# Side-chain substitutions in a minibinder against a TFIIS N-terminal domain protein

The target was a TFIIS N-terminal domain-containing protein from Eurotiomycetidae fungi. Its site combined a largely nonpolar helical surface with two flanking loops, one acidic and one basic.

Target sequence: MADAEIEDMRKRMTHAAQMDAINRREGKPAMHKLKMLPEVVSLLNRNQYVNSLVDPEINLLEAVKFFLEPLDDGSLPAYNIQRDLLTALGKLPINKETLIASGIGKVVVFYTRSKRPEPGIKRMAERLLAEWTRPILQRSDDYSKRVYQEAEFDPTYGPPFSFALS

Starting minibinder, 75 residues: MTEKQKKARKLFLEYLKEKGIDTEMFARVLDEVAEDDGKSEEEVIEEMVKTFDLVAAFAGTDTKEEVEKVLKKLE

Predicted structure:
Amino acid sequence: MADAEIEDMRKRMTHAAQMDAINRREGKPAMHKLKMLPEVVSLLNRNQYVNSLVDPEINLLEAVKFFLEPLDDGSLPAYNIQRDLLTALGKLPINKETLIASGIGKVVVFYTRSKRPEPGIKRMAERLLAEWTRPILQRSDDYSKRVYQEAEFDPTYGPPFSFALS
Amino acid sequence: MTEKQKKARKLFLEYLKEKGIDTEMFARVLDEVAEDDGKSEEEVIEEMVKTFDLVAAFAGTDTKEEVEKVLKKLE
Repeated sequence: MADAEIEDMRKRMTHAAQMDAINRREGKPAMHKLKMLPEVVSLLNRNQYVNSLVDPEINLLEAVKFFLEPLDDGSLPAYNIQRDLLTALGKLPINKETLIASGIGKVVVFYTRSKRPEPGIKRMAERLLAEWTRPILQRSDDYSKRVYQEAEFDPTYGPPFSFALS
Repeated sequence: MTEKQKKARKLFLEYLKEKGIDTEMFARVLDEVAEDDGKSEEEVIEEMVKTFDLVAAFAGTDTKEEVEKVLKKLE
């Protein structure tokens, strides 16, 4: 039921991203992702589907990664795509298996390091990255020790309100 | 990009490729980091290491020993 609907959305999103990549190479407007964005956001906000939305086997978030990736010429997807999808990602209970299967963490790292995103988008990506790296870096803490050691005593601490960020 | 930075970039990308991890996005990130006008060679390399560790962690790979090996090779 939910799984079949989400698998269908993943395939349609992947196709839309492929068509936009083709259009950009041909110098045409890349509008396929933007046109289906409301439908994608509506699905991502369905609380009843939350377990299937983050299921690494269905891997819907791989298609979200494709929506967020810069195009071959380095241009970013439309601002609304960036804002709406990063917002939706912040509401999902994304775990390590989901991150690894989807690769979504890599594209979020890009948004935090690139000069291209607007400052508000960059801040959204930085919040996501901080939330996602905390559990991952606890297993691999040796390298980040200098920075995160000091952050452990930072009074701004992690989850001020999104307690159950799931 | 300095020769030291190019070497670091090459070594990190080779490692990820050997692990079967897609390197295209990471290469773009490293290029963006290196283009930051206000950073020294060492600051850029530090950012490359932080970025590499995060990307590899998201791929489920422990990078502690590889970072140490790369940094030693850059000396």

Structures and outcomes were computed rather than measured, with each effect resting on a prediction model's score for the interface. Every step made substitutions in the best binder so far, called the parent, and was compared with it.

## 1. Arg28 and Phe58

The binder received threonine in place of Arg28 and serine in place of Phe58. Arg28 had formed a salt bridge with target Asp72 and hydrogen bonds to the neighbouring backbone. Phe58 had occupied a target pocket lined by Leu99, Gly105, Val109, Leu129, Trp132, Thr133 and Ile136.

Predicted binding was reduced, and no reliable pose emerged. Both side chains had become small and polar, probably leaving gaps at two separate patches.

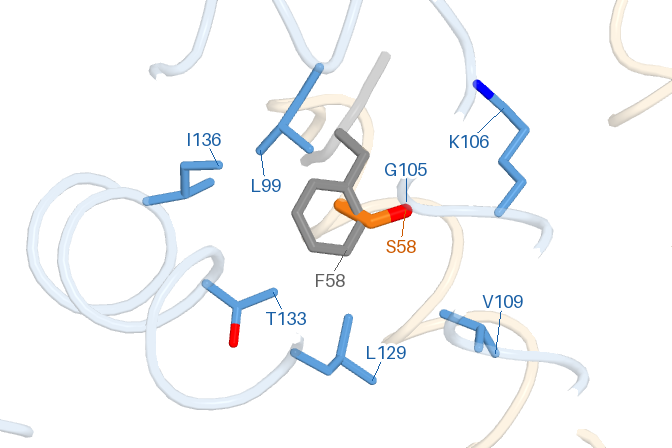
Serine in place of Phe58 near target Leu99, Val109 and Leu129, with the old side chain gray, the new one orange and target residues blue. Each close-up shows one of several predicted models, with close polar atoms joined by dashes; the text counts only contacts that most of the models share.

## 2. Asp36 and Thr51

Glutamine went in place of both Asp36, which had grazed target Lys115, and Thr51, which had hydrogen-bonded to target Arg113.

The variant was far inferior by the score and could not be placed with confidence. The longer side chain at 51 may have crowded the interface, although neither substitution was tested alone.

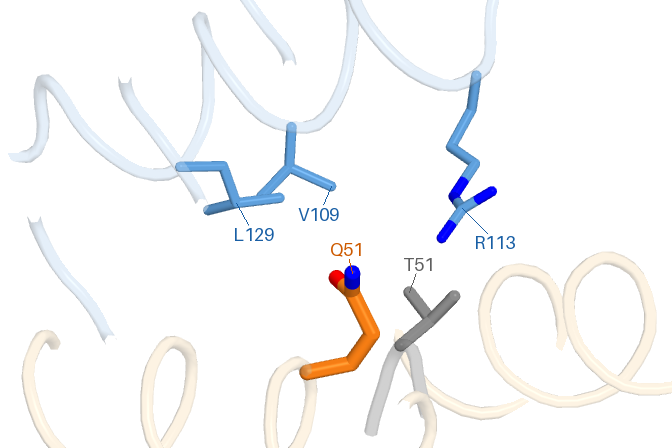
Glutamine in place of Thr51, with target Val109, Arg113 and Leu129.

## 3. Gly60 and Lys64

This step put leucine in place of Gly60, at the edge of target Ile100, and asparagine in place of Lys64, a salt-bridge partner of target Asp142.

Predicted binding was unchanged, so the parent stayed. In a shifted pose, Leu60 made a backbone hydrogen bond to target Lys96, while Asn64 had no lasting contact. The lost bridge was apparently either dispensable or compensated.

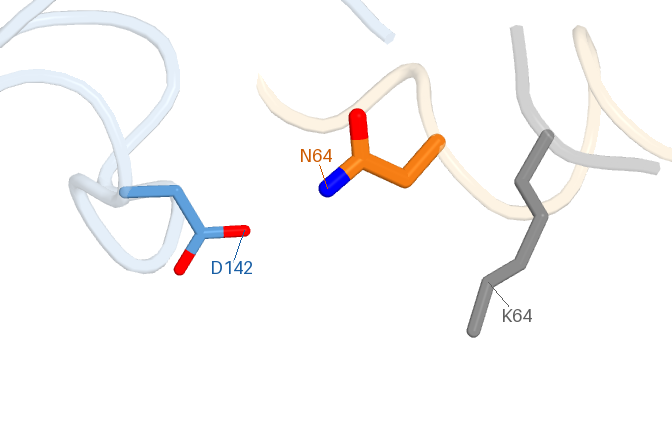
Asparagine in place of Lys64, with target Asp142.

## 4. Met25 and Asp62

Proline was introduced in place of Met25, and arginine in place of Asp62. Met25, in the binder's second helix, had lain against target Glu69, Pro70, Lys106, Val107 and Phe110. Asp62 had no regular partner.

Predicted binding was sharply reduced, and the pose became uncertain. Proline was the likelier cause, since it distorts helices and lacks methionine's reach.

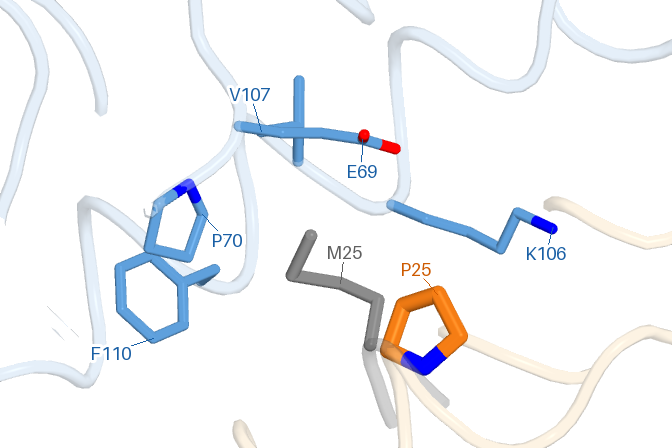
Proline in place of Met25, overlaid on the earlier pose, with target Pro70, Val107 and Phe110.

## 5. Glu24 and Val55

The substitutions were arginine in place of Glu24, which had sat near the like charge of target Asp72, and methionine in place of Val55, which had rested on target Lys106.

Predicted binding was greatly improved, and this design became the parent. Arg24 formed a salt bridge with Asp72, while Met55 covered target Val109 as well as Lys106. Turning repulsion into attraction and extending the nonpolar contact could both have contributed.

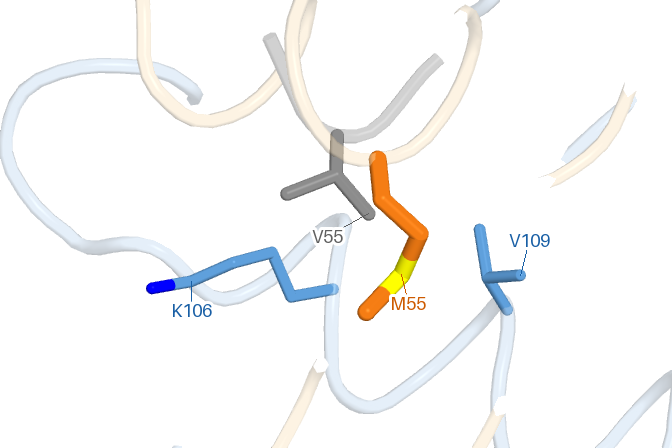
Methionine in place of Val55, with target Lys106 and Val109.

## 6. Glu35 and Phe58

Serine in place of Glu35 accompanied asparagine in place of Phe58. The glutamate had only brushed target Lys115, whereas the phenylalanine had filled the pocket.

By the score the result was far inferior, and it had no dependable pose. A small amide was probably a poor match for a cavity walled with leucine, valine and tryptophan.

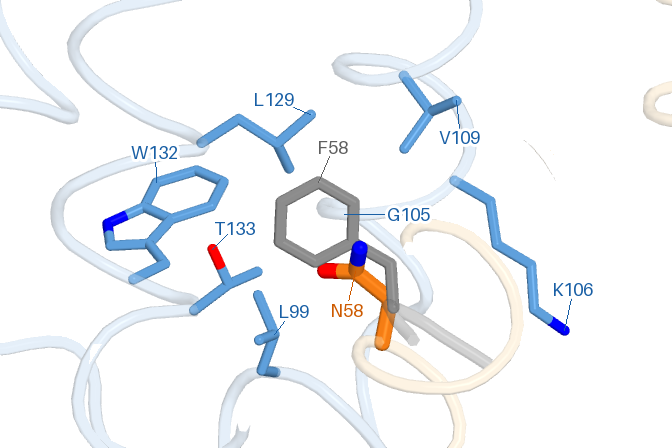
Asparagine in place of Phe58, with target Leu99, Val109 and Trp132.

## 7. Glu32 and Lys64

The binder took arginine in place of Glu32 and glutamine in place of Lys64. Glu32 had touched target Phe110 and Arg113 and hydrogen-bonded to target Ser114 and the Lys115 backbone. Lys64 no longer had a steady partner.

A large reduction in predicted binding followed, with no trustworthy pose. Arg32 would have brought positive charge to an already basic loop, a plausible source of repulsion.

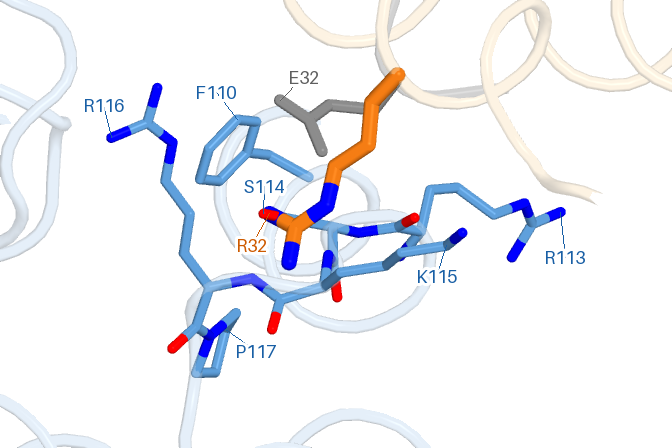
Arginine in place of Glu32, overlaid on the earlier pose, with target Arg113, Lys115 and Arg116.

## 8. Asp37 and Phe58

Glycine in place of Asp37, a loop residue marginally touching target Lys115, was paired with asparagine in place of the pocket residue Phe58.

Predicted binding was again heavily reduced, and the binder found no settled position. Two similar losses sharing Asn58 pointed to the missing aromatic ring as the common cause.

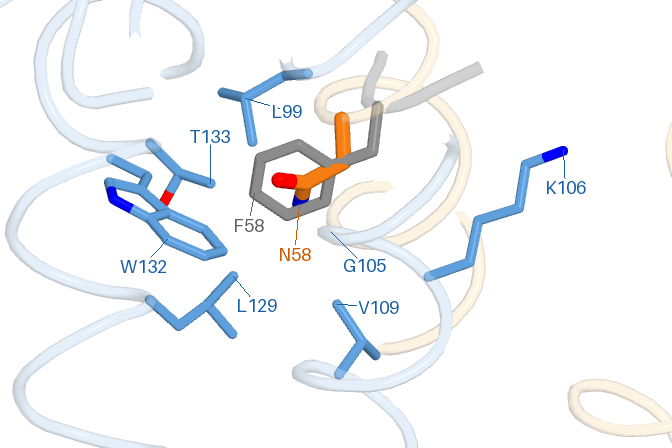
Asparagine in place of Phe58, with target Gly105, Leu129 and Trp132.

## 9. Glu32 and Glu68

This step placed aspartate in place of Glu32, beside the target's basic loop, and arginine in place of Glu68, which had no persistent target contact.

The design was inferior by the score. Asp32 still reached target Ser114 and the Lys115 backbone, but lost the Ser114 hydrogen bond and the contacts with target Phe110 and Arg113. The pose shifted, and other packing was lost. Shorter reach may have mattered in this parent, though Arg68 could not be excluded.

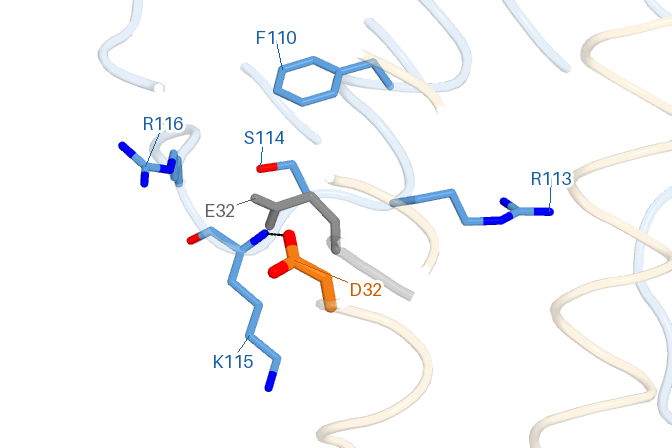
Aspartate in place of Glu32, with target Phe110, Ser114 and Lys115.

## 10. Arg28 and Val67

Methionine stood in place of Arg28, and isoleucine in place of Val67. Arg28 had lain on target Pro70 and Phe110, bonding to the Leu71 backbone and Asp72. Val67 had been clear of the target.

Predicted binding was improved, giving a new parent. Met28 packed against target Pro70, Gly74, Phe110 and Arg116, while Ile67 made no steady contact. As the pose adjusted, binder Arg24 gained a hydrogen bond to the Pro70 backbone. With Arg24 serving the acidic loop, a long nonpolar chain may have suited position 28 better.

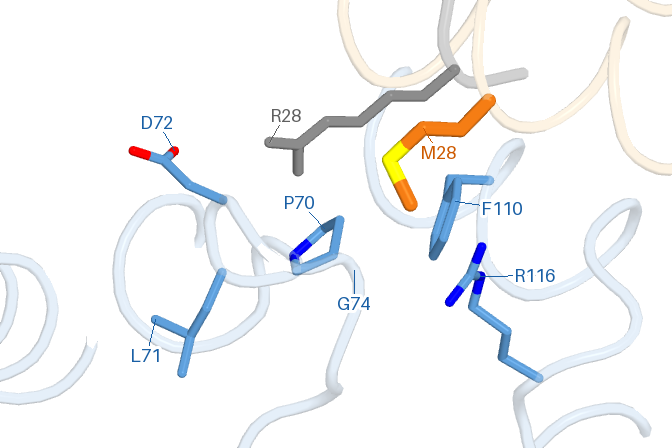
Methionine in place of Arg28, with target Pro70, Asp72 and Phe110.

## 11. Ala59 and Thr61

The changes were serine in place of Ala59, which had skimmed target Ile100, and valine in place of Thr61, a loop residue without a steady partner.

This design proved superior by the score and was carried forward. Ser59 lightly touched target Ile100 and Lys106, Val61 stayed off the interface, and binder Met55 moved from target Phe110 to Lys106. These small differences did not clearly explain the gain.

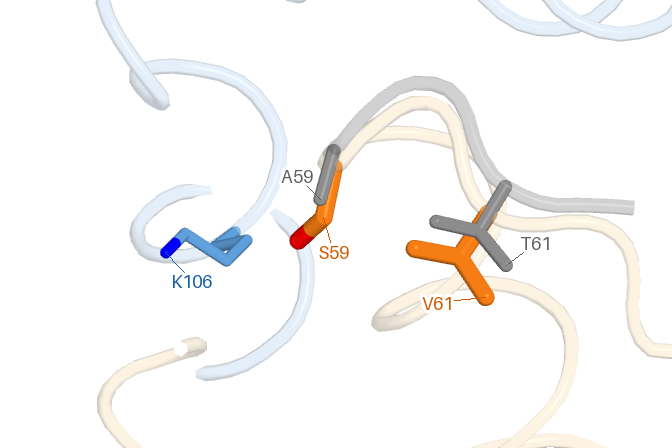
Serine in place of Ala59 and valine in place of Thr61, with target Lys106.

## 12. Arg9 and Leu13

In the binder's first helix, lysine went in place of Arg9 and alanine in place of Leu13. Neither original residue had engaged the target.

Predicted binding was essentially unchanged, and the parent was retained. The new residues also stayed clear, consistent with a helix lying outside the interface.

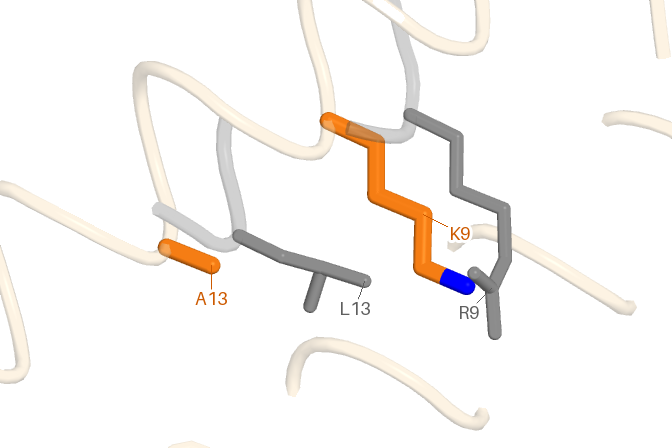
Lysine in place of Arg9 and alanine in place of Leu13, with no target residue near enough to draw.

## 13. Met25 and Ser59

Isoleucine in place of Met25 was combined with glycine in place of Ser59. Met25 had spanned the target surface from Pro70 to Phe110, and Ser59 had grazed target Ile100 and Lys106.

Predicted binding was reduced. In the shifted pose, Ile25 kept target Glu69, Val107 and Phe110 but lost Pro70 and Lys106, and Gly59 also lost Lys106. A shorter, branched chain at 25 probably fitted less well than flexible methionine.

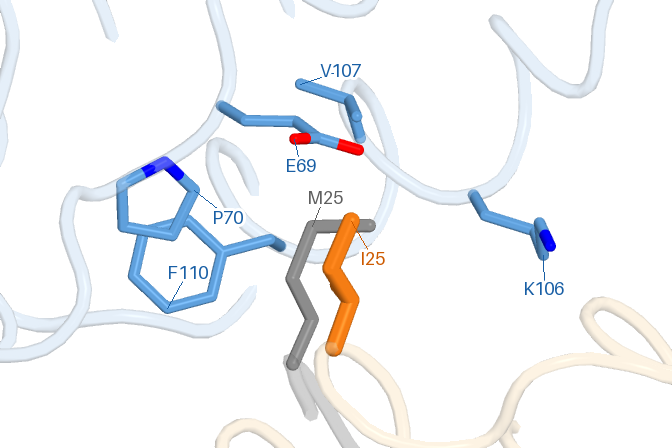
Isoleucine in place of Met25, with target Pro70, Lys106 and Phe110.

## 14. Ala27 and Glu66

The binder received glutamate in place of Ala27 and alanine in place of Glu66, both previously without stable target contacts.

The variant was level with the parent by the score and was not adopted. Neither new residue engaged the target, which probably explained the tolerance for changes in charge.

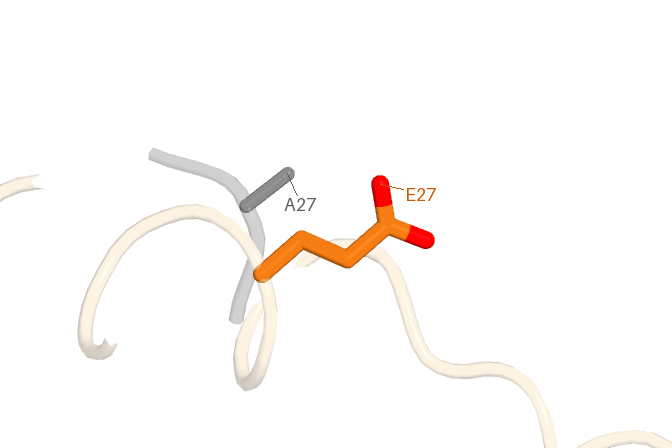
Glutamate in place of Ala27, with no target residue close enough to show.

## 15. Met28 and Glu46

Alanine was set in place of Met28, which had covered target Pro70 and Phe110, and serine in place of Glu46, which had no regular contact.

Predicted binding was markedly reduced. Ala28 scarcely reached Phe110, the pose moved, and binder Arg24 lost its hydrogen bond to the Pro70 backbone. Since Ser46 remained off the interface, lost packing at 28 was the likely cause.

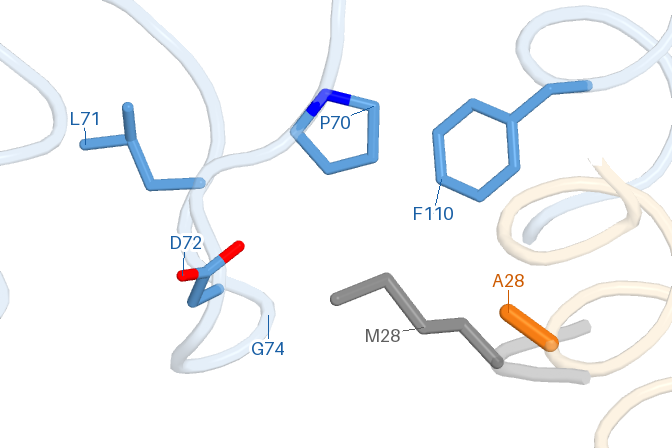
Alanine in place of Met28, with target Pro70 and Phe110.

## 16. Met28 and Phe58

This step put tyrosine in place of Met28, on target Pro70 and Phe110, and histidine in place of Phe58, in the pocket.

The outcome was far inferior by the score. Tyr28 kept its packing and added hydrogen bonds to the target backbone at Leu71 and Asp72. His58 hydrogen-bonded to target Thr133 but lost Leu99, Val109 and Trp132. The new polar bonds probably could not repay an underfilled pocket, although tyrosine may have had its own cost.

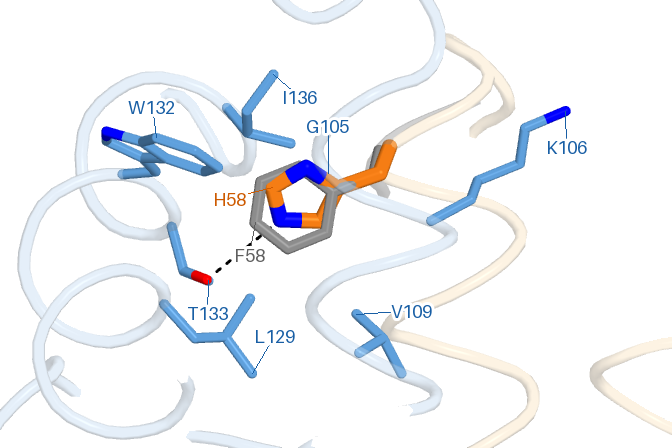
Histidine in place of Phe58, with target Val109, Trp132 and Thr133.

## 17. Ala57 and Phe58

Leucine in place of Ala57, which had touched target Ile136, came with glycine in place of the pocket-filling Phe58.

Predicted binding was reduced by a wide margin. The binder shifted, Leu57 met target Leu137, and Gly58 merely skirted target Leu99 and Ile100. Extra bulk beside the pocket apparently could not replace a ring inside it.

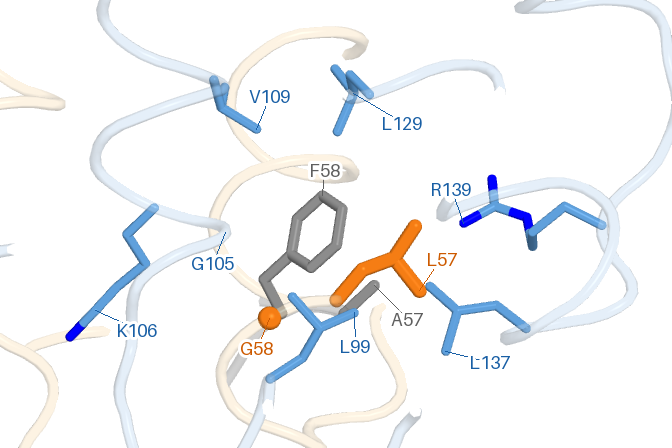
Glycine in place of Phe58 and leucine in place of Ala57, with target Leu99, Val109 and Leu137.

## 18. Glu32 and Lys50

The substitutions were aspartate in place of Glu32 and glutamate in place of Lys50. Glu32 had bonded to target Ser114, the Lys115 backbone and Arg116, while Lys50 had just reached target Arg113.

Predicted binding was unchanged, and the parent stood. Asp32 preserved those polar bonds, and Glu50 formed a salt bridge with Arg113. Either the shorter acid sufficed here, in contrast to step 9, or the new bridge offset its cost.

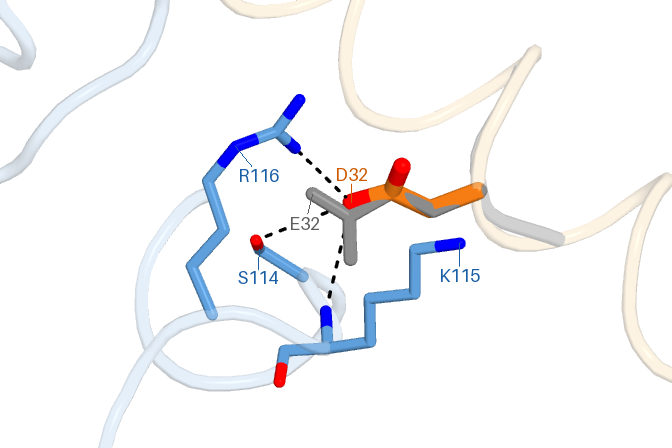
Aspartate in place of Glu32, with the old binder overlaid on the new pose, beside target Ser114, Lys115 and Arg116.

## What the target asked of a binder

The best design came from step 11 and carried Arg24, Met28, Met55, Ser59, Val61 and Ile67. Its modelled interface was confident, and its predicted binding was greatly improved over the start.

Final sequence: MTEKQKKARKLFLEYLKEKGIDTRMFAMVLDEVAEDDGKSEEEVIEEMVKTFDLMAAFSGVDTKEEIEKVLKKLE

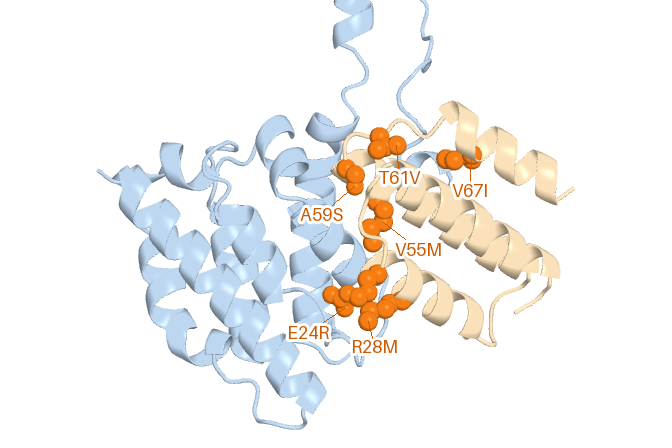
The final complex, with the target pale blue, the binder pale orange and side chains differing from the start as orange spheres.

The predictions favored a nonpolar centre with complementary charges on either side. Binder Phe58 filled the pocket around target Leu99, Val109 and Trp132, and every variant lacking it was inferior by the score. Long, flexible methionines suited binder positions 25 and 28, over target Pro70 and Phe110, and position 55, over target Lys106 and Val109. Arginine at 24 matched target Glu69 and Asp72, while an acid at 32 matched the loop from target Ser114 to Arg116.

The predictions argued against small or polar residues at 58, short ones at 28, proline or isoleucine at 25, and like charges facing either loop. Because all substitutions came in pairs, these individual preferences remained inferences.